# A minibinder against the helix and strand edge of an RRM domain

A methionine stands on one helix of the target, with arginines farther along that helix and the edge of a β-sheet alongside. The target is an RRM domain-containing protein from Mucorales, and the binder is a helical minibinder of 77 residues. The structures and outcomes here all come from a structural model, so they are plausible predictions that no experiment has checked.

Target sequence: MLKQAASKMARPRSTFFRVSQKIPTMEHAREVVRALRSQGELVEYKFMRCPETRQYLRYGFVVYKQPENAEKVLEQRFIKVPPGIFKTACEVKVETAGSRS

Starting binder: QRIKKMAKEALEIAVDNGGTRERTVERALKKKFYGFSDEFIKELASIAIKYLNEDESYETDFKKFKKDLKKLLKKFQ

Folding the sequences together gives this model.
């Protein structure tokens, strides 16, 4: 996958996210979404679930509306989830899908 | 109990597949609730997305969502 300057008028960049803790309920997933959204408007996202157990798999994908926000988050690498339903520290790591080897 | 189950399922779909594009949530809801009209699905998506974006506690937002879902079901009886 080419990483050279893509057209700024192309579609929003898709990234992966990983969560540092188990996501036991959709209330926890909602807080992860809020953390992701705090970095910029989201076009779409998806949380992956185990097809057998239906438990969240601690990862998914997210598409930021503005490519600049996606790049900022990728450089930052970690987003802290505010304390609340997660009783201990929770972070979301954002990565590119094609550059992780 | 039936309303609570349906509300949980609808919100889970919105939480799992949401975003600012209402059509993404609509498509996922249509797959789960394929027996309902497109009009019903559009309205369900709208209220589910509203509850994704609220700043209240989950308990408060869930109660509001259940109330809205009851109204919607009556409208489409």

At the outset, the binder's first helix lies against target Met26, and the following loop hydrogen-bonds to the strand edge around target Val43 and Tyr45. Acidic residues later in the binder meet target Arg30 and Arg34. Each step changes the current lead, the best binder so far, and is compared with it.

## The first helix and the loop after it

Problem: What happens when Asp16, at the end of the first helix, changes to Thr?

Solution: The variant scores below the current lead and is set aside. Asp16 pairs its backbone with target Phe47, forms a salt bridge with Arg49 and hydrogen-bonds to Tyr56. Threonine has no charge to offer the arginine, which may be why the model cannot place this binder reliably.

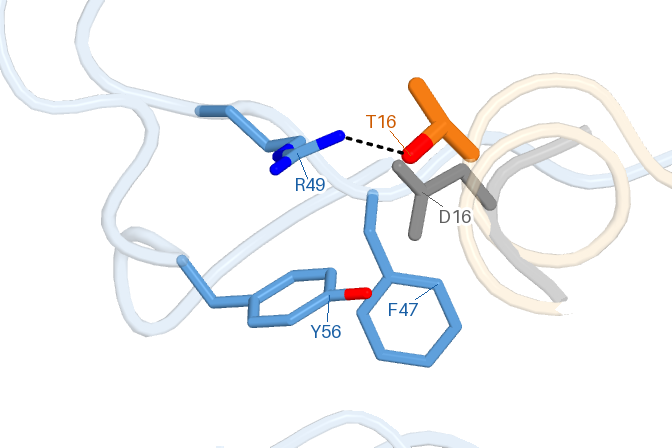
Asp16 to Thr near target Phe47, Arg49 and Tyr56, with the old side chain gray, the new one orange and target residues blue. Each close-up shows one of several predicted models, with close polar atoms joined by dashes; a bond that most other predictions lack is treated as absent in the text.

Problem: How does the loop respond to changing Gly19 to Met?

Solution: This design scores below the current lead. Gly19 only grazes the target from Leu42 to Tyr45, and with methionine the binder's placement becomes uncertain. Light contact need not mean spare room: the loop may depend on glycine's small size or backbone freedom.

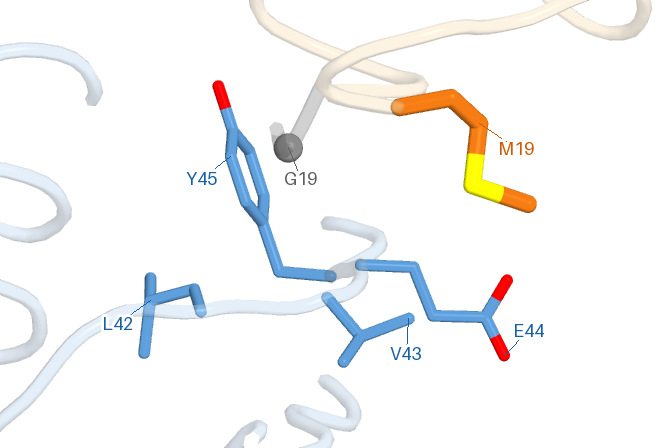
Gly19 to Met beside target Leu42, Val43, Glu44 and Tyr45.

Problem: What follows from Glu12 to Phe in the first helix, together with Leu52 to Glu in the third?

Solution: The pair scores far below the current lead. Glu12 rests against target Met26, while Leu52 brushes target Arg30, Arg37 and Tyr45. A ring beside methionine and an acid beside arginines sound reasonable, yet no dependable complex emerges, and neither change can be singled out.

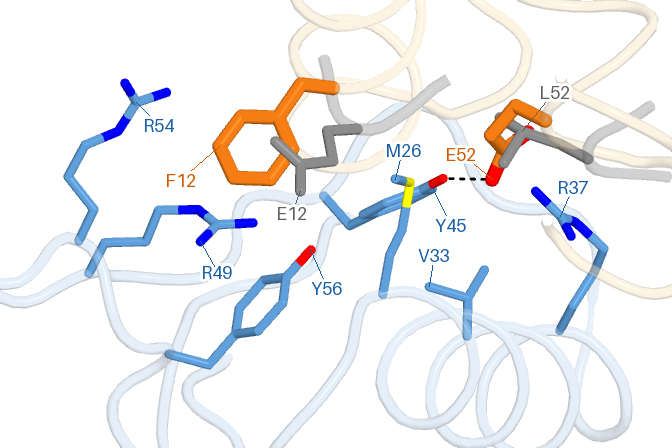
Glu12 to Phe and Leu52 to Glu, with target residues including Met26, Arg37 and Tyr45.

## The strand edge and the fourth helix

Problem: What comes of Thr20 to Ser in the loop, with Tyr58 to Met in the fourth helix?

Solution: The design scores above the current lead and replaces it. Ser20 keeps threonine's hydrogen bonds to the backbone of target Leu42 and Val43, giving up its packing against Glu41. Met58 covers target Met26 and Glu27, as the tyrosine did, and also reaches Arg30. A flexible side chain may fit this helix better, though either change could supply the gain.

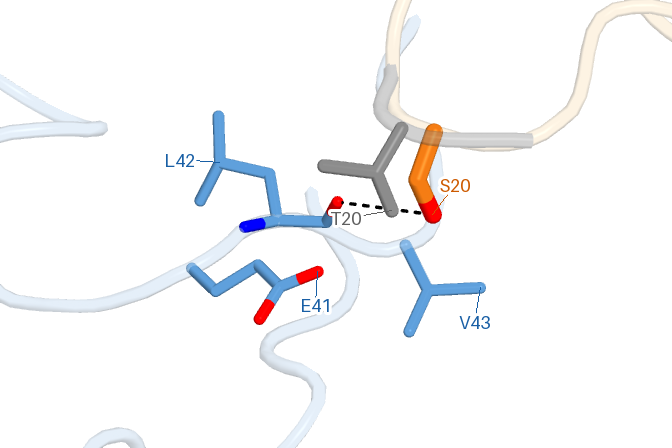
Thr20 to Ser beside target Glu41, Leu42 and Val43.

Problem: How does Gly18 to Val in the loop fare alongside Asp61 to Glu in the fourth helix?

Solution: Together they score far below the current lead. Val18 keeps the backbone pairing with target Tyr45 and leans against that residue, but a second hydrogen bond to it goes. Glu61 loses the salt bridge to target Arg30 despite keeping the charge, while binder Leu52 gains a backbone bond to that arginine. Loop strain or the lost bridge could be responsible.

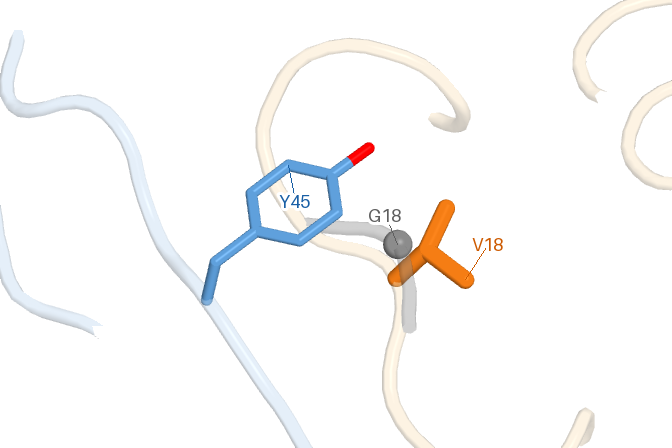
Gly18 to Val beside target Tyr45.

Problem: What is the effect of Asn17 to Gly, at the start of the loop?

Solution: It scores about level with the current lead, which stays. Both residues merely skim target Tyr45 and Lys46, so the asparagine side chain seems to contribute little.

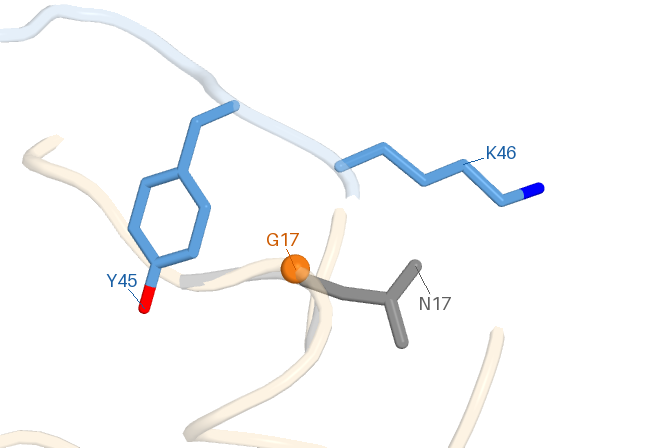
Asn17 to Gly near target Tyr45 and Lys46.

Problem: What if Ser20 changes to Pro?

Solution: Proline scores below the current lead. It still touches target Leu42 and Val43, but the hydrogen bonds disappear, as does a salt bridge from binder Arg21 to target Glu44. Proline has neither a backbone NH nor a hydroxyl, which probably makes it a poor partner for a strand edge.

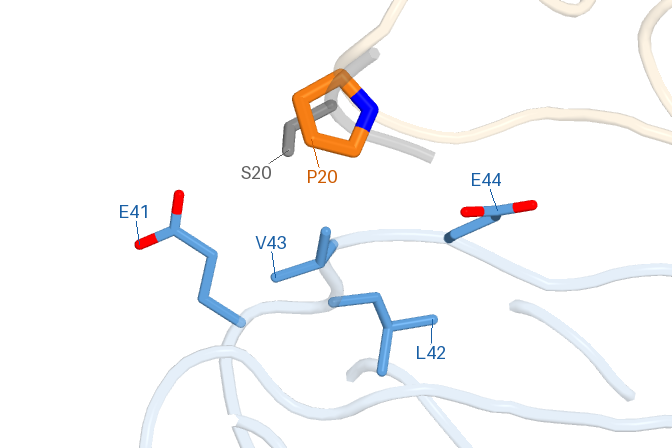
Ser20 to Pro beside target Glu41, Leu42, Val43 and Glu44.

## The helical face and the flanking loops

Problem: Where does Val15 to Phe in the first helix, with Lys66 to Tyr in the fourth, leave the design?

Solution: It scores above the current lead, and both changes carry forward. Phe15 keeps valine's contacts with target Met26, Ala29, Arg30 and Tyr45, and extends to Val33 and Phe47. Nearby contacts shift: binder Thr24 gains a hydrogen bond to target Glu44, and binder Leu11 leaves Met26. Position 66 has no lasting contact either way, so better filling between helix and sheet is the likelier explanation, though it is not tested alone.

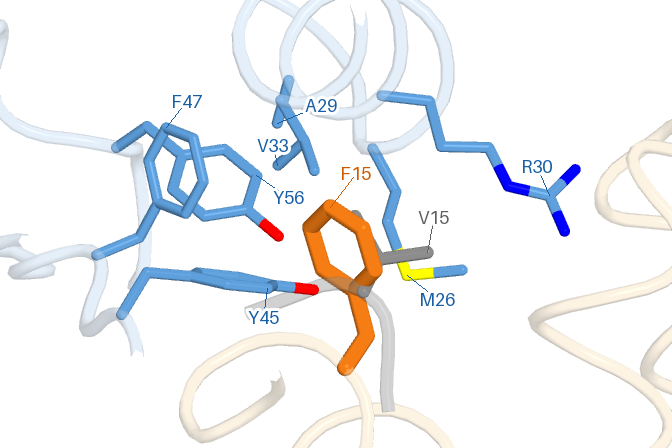
Val15 to Phe among target Met26, Ala29, Arg30, Val33, Tyr45 and Phe47.

Problem: What does Asp55 to Gly do in the loop before the fourth helix?

Solution: The result scores far below the current lead. The salt bridge to target Arg34 gives way to a backbone hydrogen bond, and binder Ser20 loses its backbone pairing with target Leu42. Removing the charge and loosening this loop may both unsettle the fit.

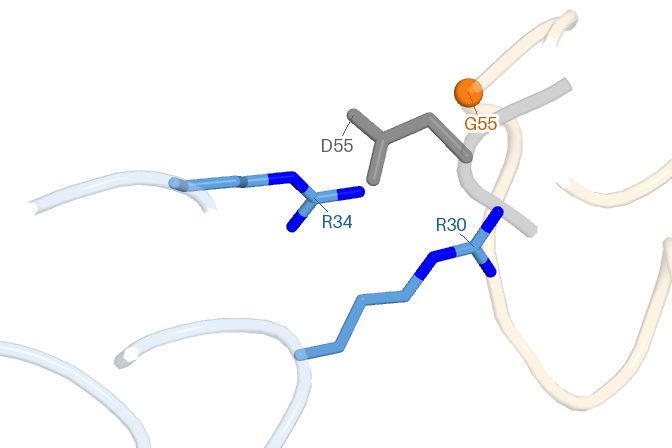
Asp55 to Gly near target Arg30 and Arg34.

Problem: How does Gly19 to Phe compare?

Solution: This variant scores far below the current lead. The ring settles against target Tyr45, but binder Ser20 and Arg21 lose their backbone pairing with target Leu42 and Val43, respectively. Bulk here appears to pry the loop off the strand, which would also fit the methionine result.

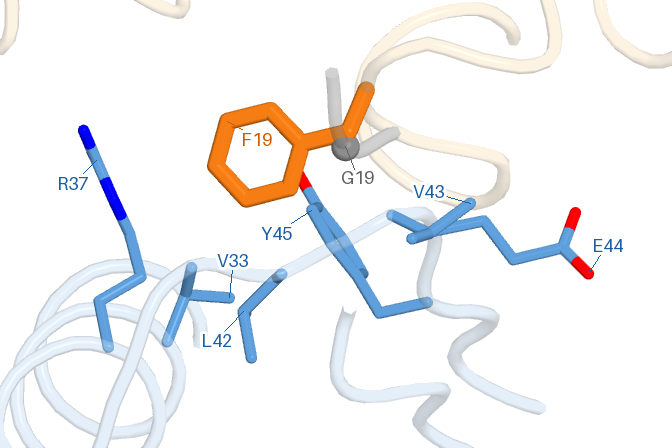
Gly19 to Phe near target Leu42, Val43, Glu44 and Tyr45.

Problem: What happens with Phe15 to Tyr and Asp61 to Tyr together?

Solution: They score far below the current lead. Tyr15 retains only target Met26 and Arg30, perhaps because its hydroxyl is unwelcome in a nonpolar recess. Tyr61 gives up the salt bridge to Arg30 and finds no stable partner. The blame cannot be divided between them.

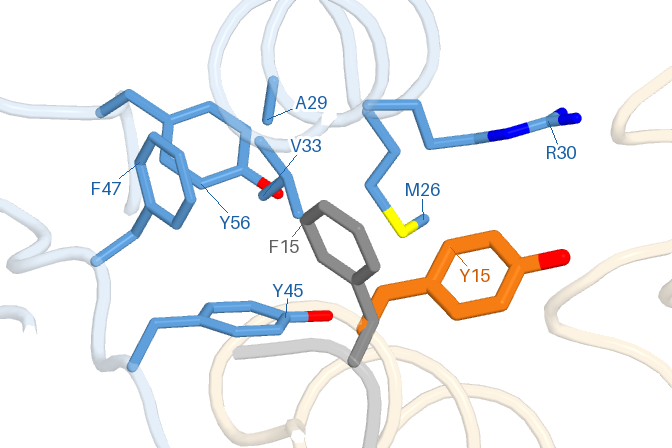
Phe15 to Tyr among target Met26, Ala29, Arg30, Val33 and Phe47.

Problem: What about Leu52 to Lys, with Glu56 to Thr in the nearby loop?

Solution: The combination scores below the current lead. Lys52 loses leucine's faint contact with target Met26 and Arg30, while Thr56 preserves a backbone hydrogen bond to Arg30. Backbone pairing with target Leu42 and Val43 also suffers. Both changes make the binder more positive beside an arginine-rich helix, a plausible cost.

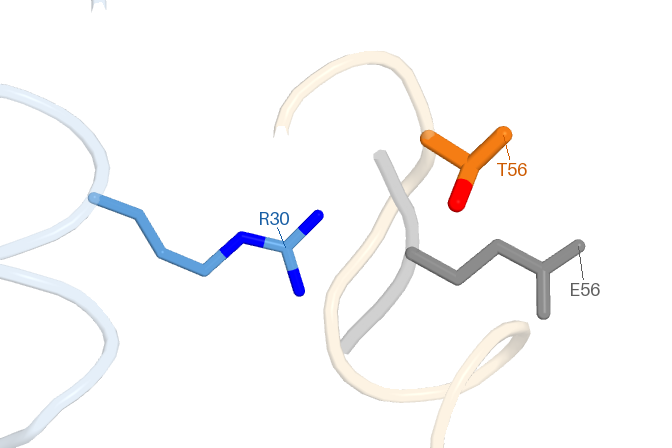
Glu56 to Thr beside target Arg30.

Problem: How does Ser20 to Asn turn out?

Solution: Asparagine scores below the current lead. Backbone pairing with target Val43 survives, but serine's hydrogen bonds to target Glu41 and Leu42 do not. A short hydroxyl side chain, which threonine also offers, seems to suit this spot better than a longer amide.

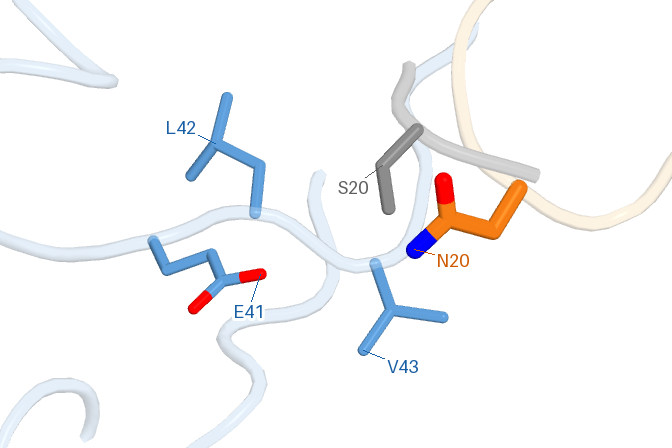
Ser20 to Asn beside target Glu41, Leu42 and Val43.

Problem: What results from Phe15 to Ile combined with Leu52 to Glu?

Solution: The design scores below the current lead. Ile15 no longer reaches target Val33 or Phe47. Glu52 gains a salt bridge to target Arg37 and a hydrogen bond to Tyr45, and binder Glu12 pairs with target Arg49, but binder Asp55 loses its bridge to Arg34. The new polar contacts apparently do not repay the losses.

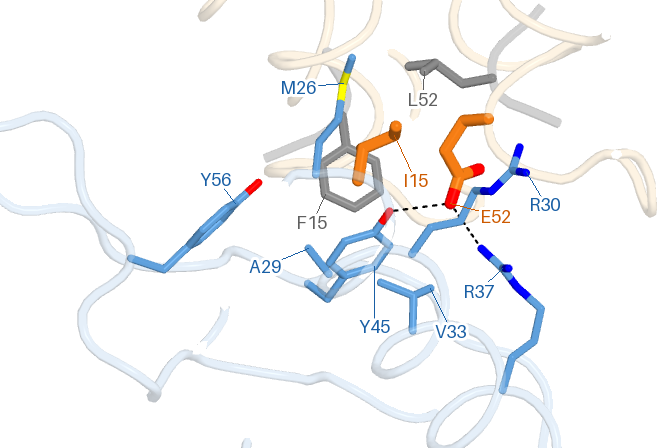
Phe15 to Ile and Leu52 to Glu, with target residues including Met26, Val33, Arg37 and Tyr45.

## Along the first helix and into its turn

Problem: How do Asp16 to Phe and Asn17 to Gln fare together?

Solution: The pair scores far below the current lead. The model finds no convincing arrangement to replace Asp16's links to target Phe47, Arg49 and Tyr56. Since position 17 tolerates glycine, losing the aspartate is the stronger suspect.

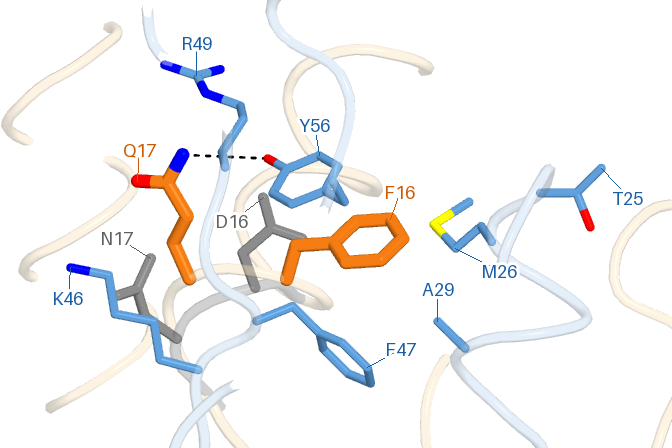
Asp16 to Phe and Asn17 to Gln near target Lys46, Phe47, Arg49 and Tyr56.

Problem: What follows from Glu12 to Lys with Gly18 to Ala?

Solution: This variant scores far below the current lead. Glu12 lies at the fringe of target Arg49 and Arg54, and Gly18 pairs with the backbone of target Tyr45. Lysine could be repelled and alanine could strain the turn, but the predicted complex is too uncertain to tell.

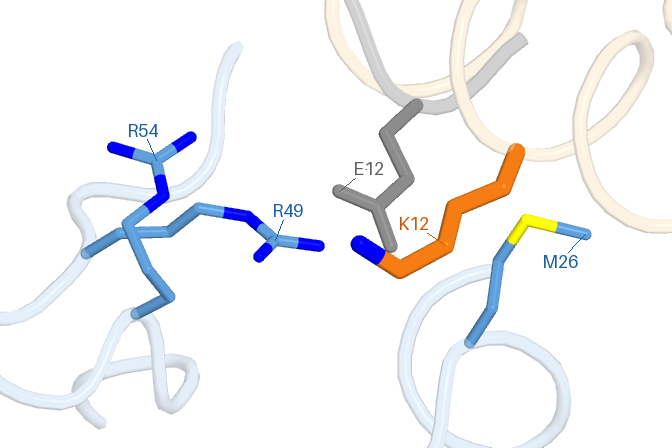
Glu12 to Lys near target Met26, Arg49 and Arg54.

Problem: What does Gly18 to Asn do by itself?

Solution: It scores far below the current lead. Asn18 keeps the backbone pairing with target Tyr45 and adds packing there, yet binder Ser20, Arg21 and Thr24 lose hydrogen bonds to target Leu42, Val43 and Glu44, respectively. A side chain here seems to displace the rest of the loop, consistent with the valine and alanine variants.

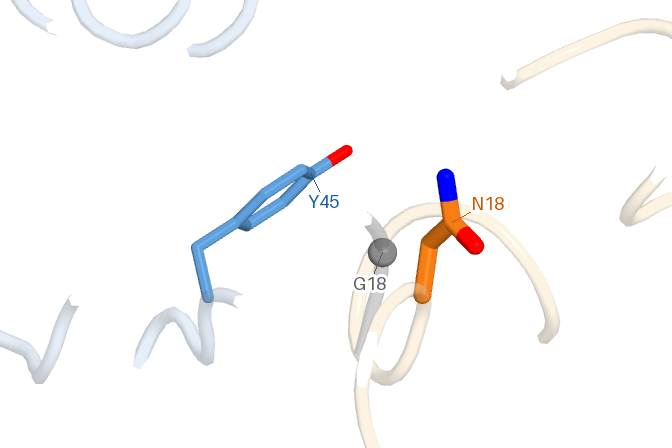
Gly18 to Asn beside target Tyr45.

Problem: And Asp16 to Met?

Solution: Methionine scores far below the current lead. It can neither form the salt bridge to target Arg49 nor readily match the hydrogen bond to Tyr56, and the binder has no trustworthy placement. Every replacement tried here removes the carboxylate, which is probably the essential feature.

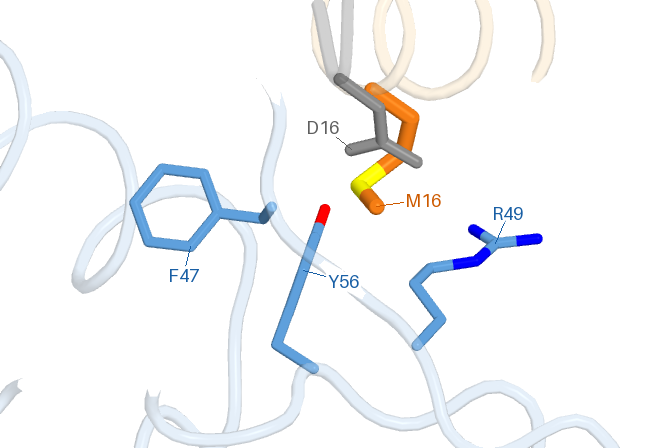
Asp16 to Met near target Phe47, Arg49 and Tyr56.

Problem: What is the effect of Leu11 to Trp in the first helix?

Solution: Tryptophan scores above the current lead and is kept. Leu11 has no lasting target contact at this stage, whereas the larger ring reaches target Met26, probably giving it a broad nonpolar surface to lie against. Around target Arg30, binder Asp55 gains packing and binder Glu56 loses a backbone hydrogen bond.

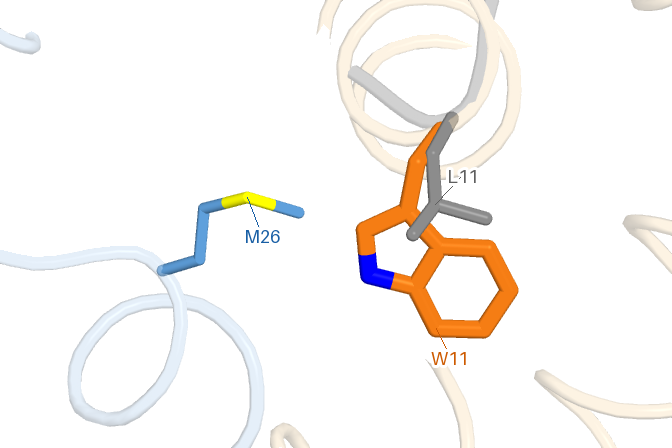
Leu11 to Trp beside target Met26.

## What the target wants

The best design carries Leu11 to Trp, Val15 to Phe, Thr20 to Ser, Tyr58 to Met and Lys66 to Tyr. It scores far above the starting binder, and its interface is predicted with confidence.

Final binder: QRIKKMAKEAWEIAFDNGGSRERTVERALKKKFYGFSDEFIKELASIAIKYLNEDESMETDFKKFYKDLKKLLKKFQ

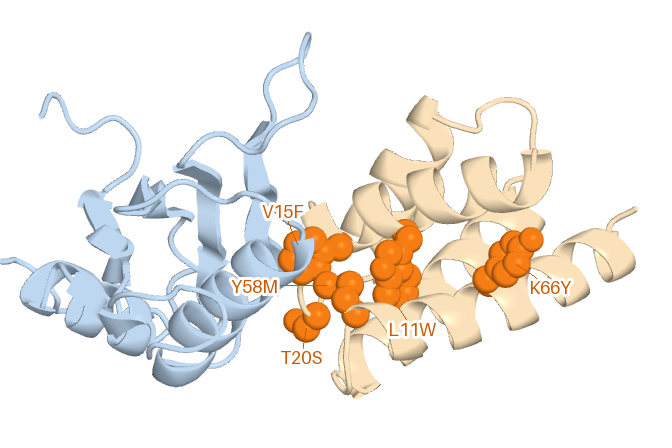
The final complex, with the target pale blue, the binder pale orange and side chains that differ from the start as orange spheres.

The predictions favor nonpolar cover for target Met26, supplied by binder Trp11, Phe15 and Met58, with Phe15 reaching on to target Val33 and Phe47. Of these, only tryptophan's benefit is shown alone.

They also favor acids facing the target's arginines: binder Asp16 at Arg49, Asp55 at Arg30 and Arg34, and, less certainly, Asp61 at Arg30. Along the strand edge, they favor glycine at binder positions 18 and 19 and a small hydroxyl side chain at 20, letting the loop's backbone pair with target Leu42, Val43 and Tyr45.

The changes to avoid are those that remove these aspartates, put side chains on the two glycines, or trade the loop's hydrogen bonds for packing. Added positive charge near the arginines also looks unfavorable, although that evidence comes only from paired changes.